Shaping a minibinder for 7,8-dihydroneopterin aldolase

A leucine at the end of a short helix offers a greasy foothold in a largely polar neighbourhood of glutamates, tyrosines and loop backbone. This is our site on 7,8-dihydroneopterin aldolase, a folate-pathway enzyme from Loigolactobacillus. The binder is a 68-residue miniprotein that faces it with two helices. Every structure and every change in binding here is predicted, not measured.

Target sequence: MGQIKITNMQFYTYNGVLEEENKLGQRLEVDVALQVPFEKIGTKDDLRQTVNYAAVYQTIAQSVKTHQYQLIESLTNYLTQVILAAYPKVMGIKLELRKYSVPIDGIFDHVAVVSEVKRDDA

Starting binder: SERERRKRLALIWLRRQRRLFRKDIRRYRRALRRGGLSRRGRRNIRRKLRFSRRKLRKAIRLYREVAR

Each trial makes a few swaps in the parent sequence, the best design so far. Swaps always refer to the binder, whose positions 6 to 21 lie on its first helix and 51 to 66 on its second.

1. True or false: the Q17Y, K55I variant is predicted to outperform the parent sequence. False, it falls far short. The tyrosine keeps glutamine's hydrogen bond to the target's G25 backbone and adds others. Isoleucine, however, cannot make lysine's bonds to the target's Y14 and L24 backbone, which may be the greater cost.

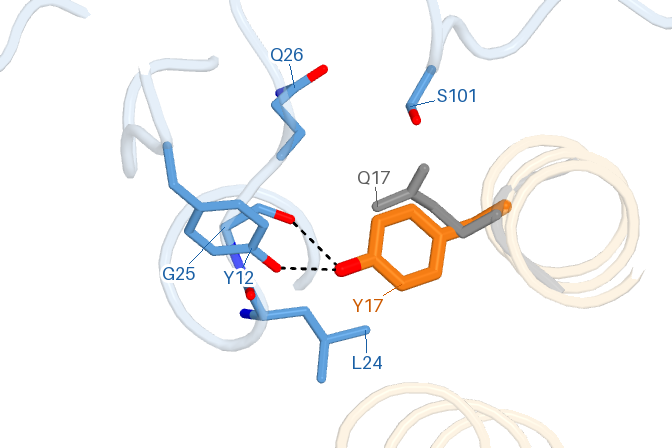
Q17Y beside the target's Y12, L24, G25, Q26 and S101, with the old side chain gray, the new one orange and target residues blue. Only one of the repeated predictions is pictured each time, with dashes for its possible hydrogen bonds; the description keeps to bonds found in a majority of the models.

2. Might W13F, R16K, K55Q and K58L make this a weaker binder? Not weaker; stronger, the prediction says, and all four carry forward. Phenylalanine covers less than tryptophan but still rests on the target's E20, E21, L24, Q26 and S101. Lysine hydrogen-bonds to the target's backbone at V102 and I104, where arginine used Y100, F108 and D109. Glutamine keeps the bond to the target's L24 backbone, and the new leucine packs against that residue. No one swap can claim the gain.

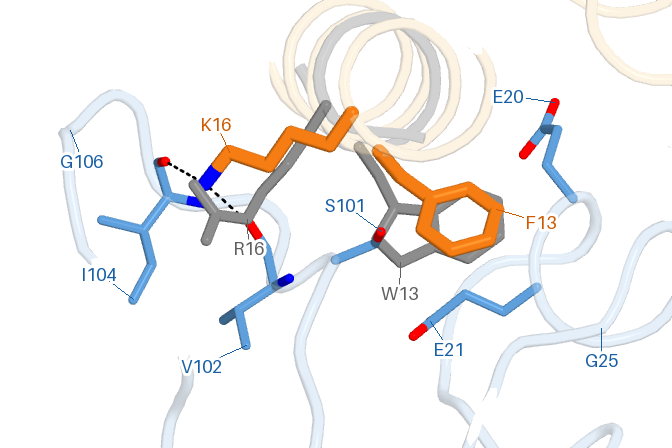
W13F and R16K with the target's E20, E21, S101, V102 and I104.

3. Do R6H and F13I leave predicted affinity intact? No, it drops sharply. Histidine trades salt bridges with the target's E19 and E20 for a hydrogen bond to E20. Isoleucine shifts toward the target's V102 and P103, leaving E20, L24, Q26 and S101. A branched side chain probably cannot span the patch as a flat ring does.

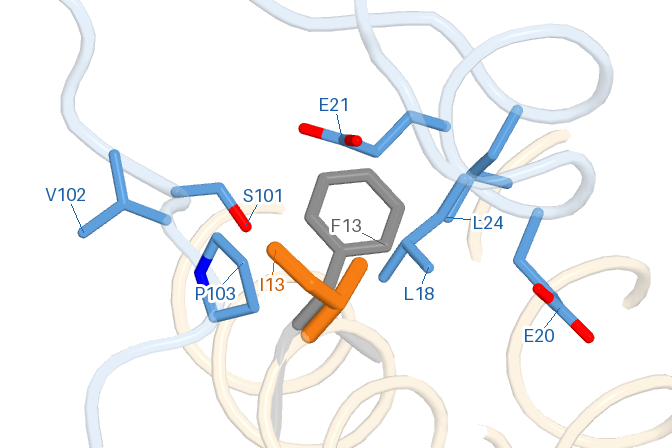
F13I among the target's E20, E21, L24, V102 and P103.

4. True or false: A10R with I12Y should beat the parent sequence. False, the pair is predicted to bind far more weakly. Arginine gains a salt bridge to the target's E20, which alanine simply rested against. But tyrosine finds no stable contact, whereas isoleucine lay along the target's P103, I104 and D105. Losing that grip on the loop may outweigh the new charge pair.

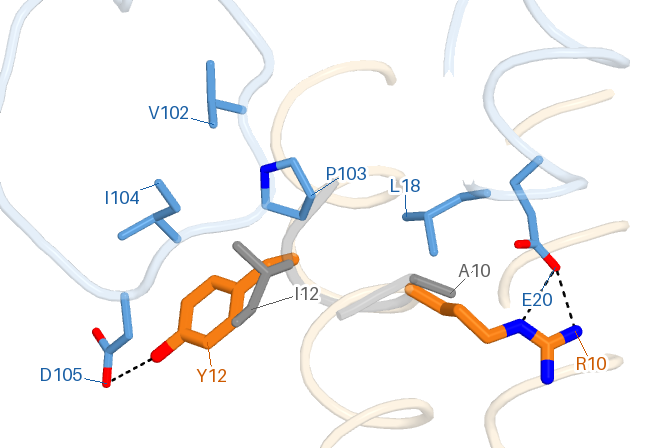
I12Y and A10R with the target's L18, E20, P103, I104 and D105.

5. Would R6K and Q17L weaken binding? Yes, the modelled binding is weaker. Lysine keeps the charge but not the salt bridges to the target's E19 and E20. Leucine touches the same neighbours as glutamine, yet cannot hydrogen-bond to the target's G25 backbone or S101. Both swaps give up polar links, a plausible cause.

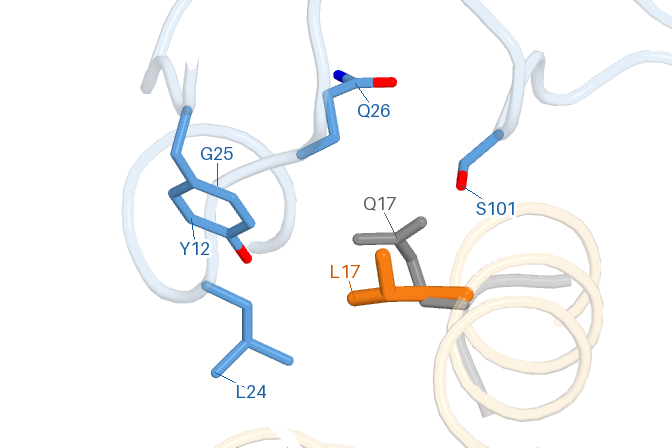
Q17L near the target's L24, G25, Q26 and S101.

6. Does affinity stay the same with L20T and A59G? No, predicted affinity actually rises, and both swaps join the parent sequence. Threonine, like the leucine before it, only grazes the target's S101, and glycine loses most of alanine's contact with the target's L24. The contacts do not explain this gain.

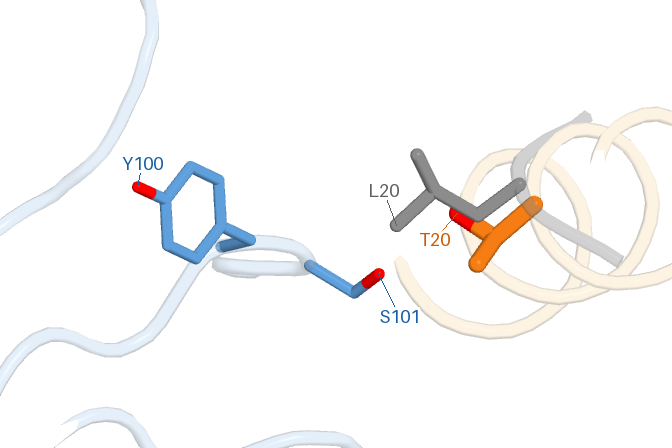
L20T beside the target's Y100 and S101.

7. True or false: the F21M, Q55M variant would come out ahead. False, it is predicted to underperform. Both methionines settle on the target's Y12. The first loses phenylalanine's contact with the target's L24, and the second loses glutamine's hydrogen bond to that residue's backbone. As in trial 1, a nonpolar position 55 may leave that backbone short of a partner.

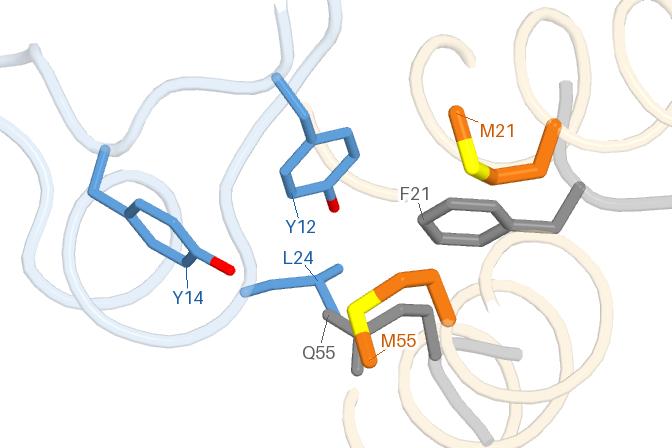
Q55M and F21M with the target's Y12, Y14 and L24.

8. Is the binder any weaker with R6T and F13L? Yes, much weaker in the prediction. Position 6 is only marginally in contact before or after. Leucine gains the target's L18, V102 and P103 but lets go of L24 and Q26, much as isoleucine did. Where this side chain lands seems to matter more than how much it touches.

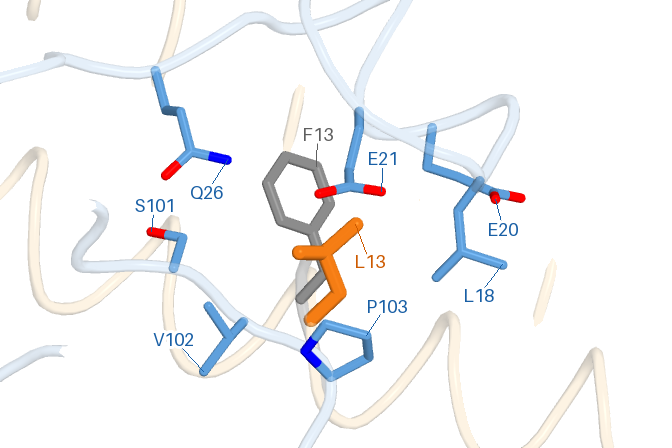
F13L among the target's L18, E20, E21, Q26, V102 and P103.

9. Does predicted affinity survive F13H and Q55W? No, it falls steeply. Histidine retains the target's L24 and Q26 and bonds to the G25 and S101 backbone, but leaves E20. Tryptophan leans on the target's Y12 in place of glutamine's bond to the L24 backbone. That lost bond, or the cost of burying a polar ring, could be responsible.

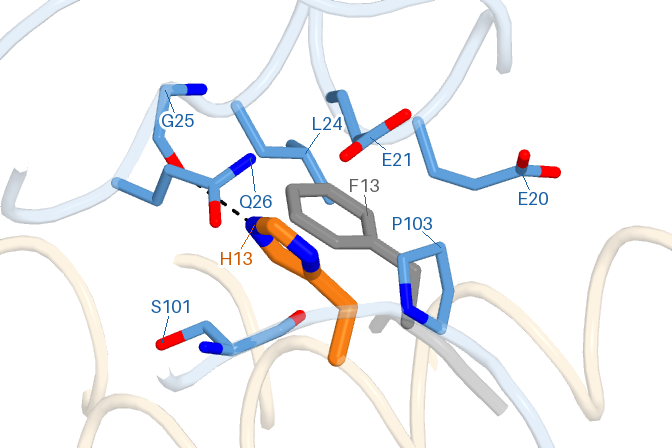
F13H with the target's E20, L24, G25, Q26 and S101.

10. True or false: F13Y plus F21Q improves on the parent sequence. False, predicted binding is weaker. Tyrosine bonds to the target's G25 backbone but slips off L24 and Q26, while the binder's Q17 loses its own bond to G25, so the two may compete. The new glutamine exchanges packing on the target's Y12 and L24 for a hydrogen bond to Y12.

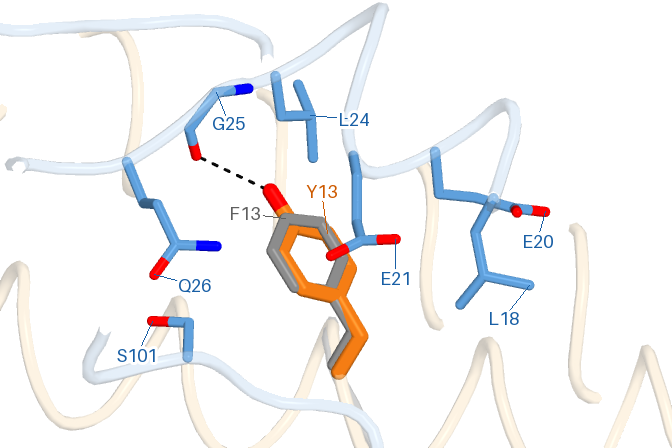
F13Y near the target's E20, E21, L24, G25 and Q26.

11. Might F13S and K16E loosen the binder's hold? Yes, predicted binding is far weaker, and no reliable bound structure emerges. With no new contacts to read, we can only infer why. Serine is too small to replace the ring, and glutamate cannot donate the hydrogen bonds lysine gave the target's V102 and I104 backbone.

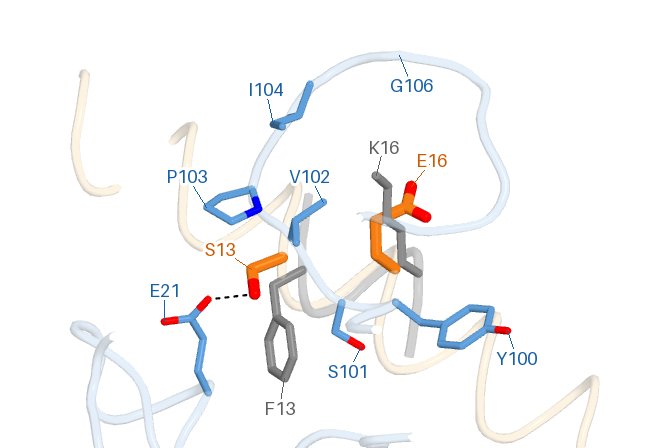
F13S and K16E with the target's E21, S101, V102 and I104.

12. Do T20Y and V66A leave affinity intact? Yes, it is predicted to be about the same, and the parent sequence stays. Tyrosine reaches the target's R27, where threonine only brushed S101, while alanine gives up most of valine's contact with the target's E20. The effects may cancel, or both may be small.

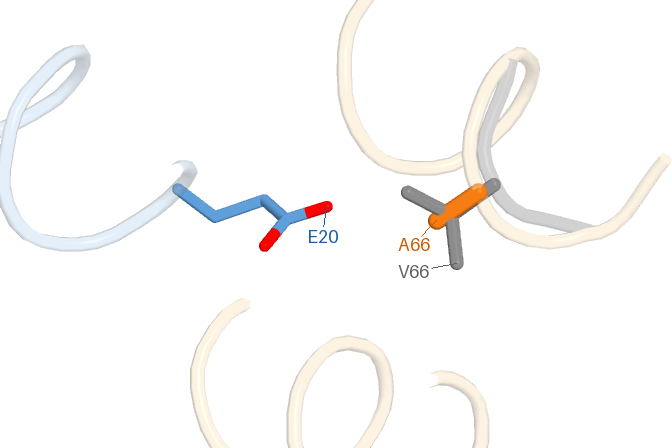
V66A beside the target's E20.

13. True or false: F13L, L14Y, T20V and F21V together outperform the parent sequence. False, predicted binding is far poorer. Leucine at 13 again abandons the target's L24 and Q26. Tyrosine at 14 picks up the target's L24 alongside E20, and valine at 20 meets its R27, but valine at 21 holds no lasting contact. The echo of trial 8 points toward F13L without isolating it.

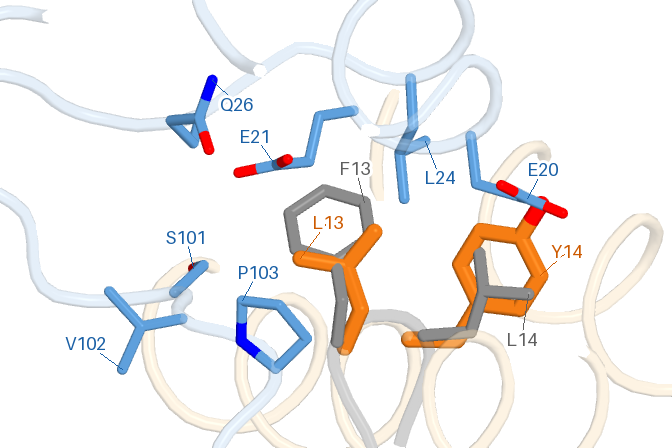
F13L and L14Y with the target's E20, L24, Q26, V102 and P103.

14. Would A10I and F51L make a weaker binder? Yes, by a wide predicted margin. Isoleucine adds the target's L18 to alanine's contact with E20, and leucine stays on the target's Y12. Meanwhile the binder's L9, F13 and L14 lose the target's L18, Q26 and E20 respectively. Extra bulk at 10 may be nudging the helix out of place.

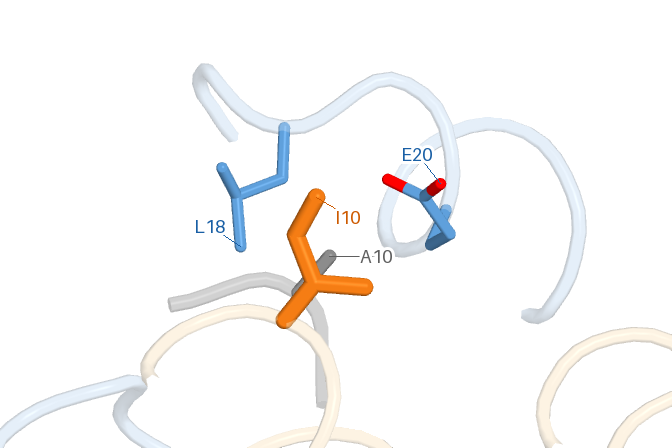
A10I against the target's L18 and E20.

15. Is affinity unchanged by T20Y and F21L? No, it is predicted to increase, and both swaps enter the parent sequence. Tyrosine now packs on the target's Y100, while leucine withdraws from L24 and only skims Y12. The binder's Q17 trades its bond to the target's G25 for one to Y12. Since T20Y brought no net gain in trial 12, the aromatic pairing may depend on its smaller neighbour.

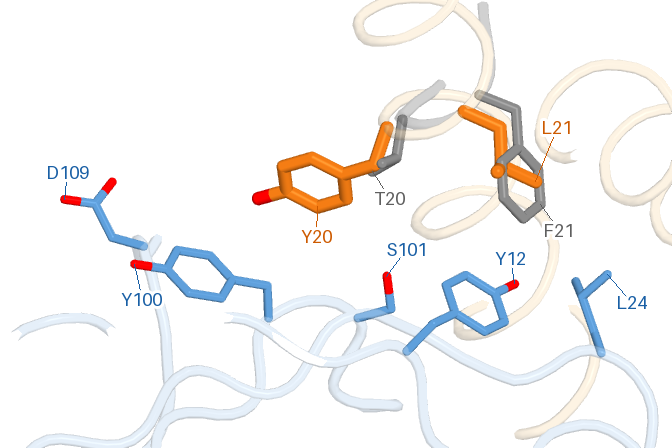
F21L and T20Y with the target's Y12, L24, Y100 and S101.

16. True or false: A10I, K16I, Q55R and L62V give a stronger binder. False, the variant is predicted to trail far behind. Isoleucine at 10 again reaches the target's L18 as the binder's L9 loses it, and valine at 62 moves from the target's K23 to L24. Isoleucine at 16 forfeits the bonds to the target's V102 and I104, and arginine bonds to its Y14 instead of the L24 backbone. Those missing backbone bonds are likely contributors.

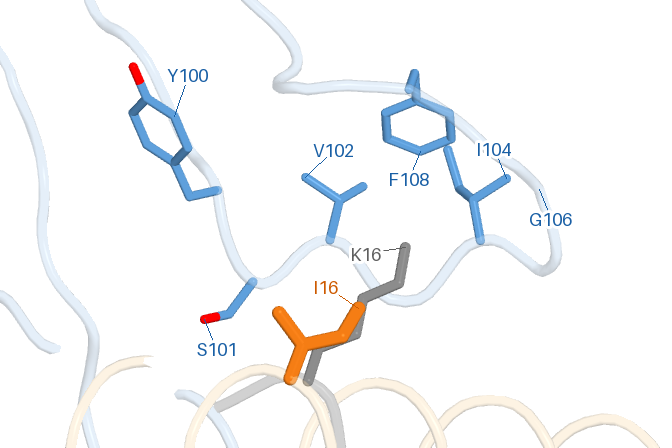
K16I near the target's S101, V102 and I104.

The best design comes from trial 15 and is predicted to bind far better than the start, with a confidently modelled interface. It carries W13F, R16K, L20Y, F21L, K55Q, K58L and A59G.

Final binder: SERERRKRLALIFLRKQRRYLRKDIRRYRRALRRGGLSRRGRRNIRRKLRFSRRQLRLGIRLYREVAR

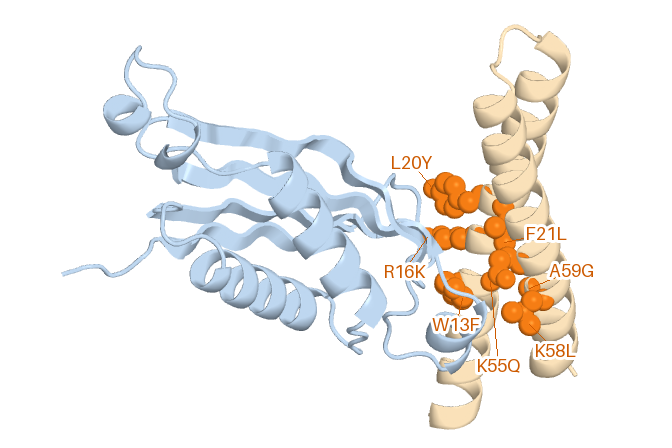
The final complex, with the target pale blue, the binder pale orange and side chains that differ from the start as orange spheres.

So what does this target want? Every trial combines swaps, so each preference is an inference. The predictions favor phenylalanine at binder position 13, spanning the target's E20, E21, L24, Q26 and S101. Around it they favor hydrogen-bond donors: lysine at 16 for the target's V102 and I104 backbone, glutamine at 17 for its Y12 and S101, and glutamine at 55 for its L24 backbone.

They also favor a small alanine at 10, isoleucine at 12 along the target's P103 to D105 loop, and leucine at 58 on its L24. Tyrosine at 20, paired with leucine at 21, reaches the target's Y100, and phenylalanine at 51 covers its Y12.

On the same predictions, avoid aliphatic, small or more polar replacements for the binder's F13, bulk at 10 or 12, and swaps that strip the hydrogen bonds from 16, 17 or 55.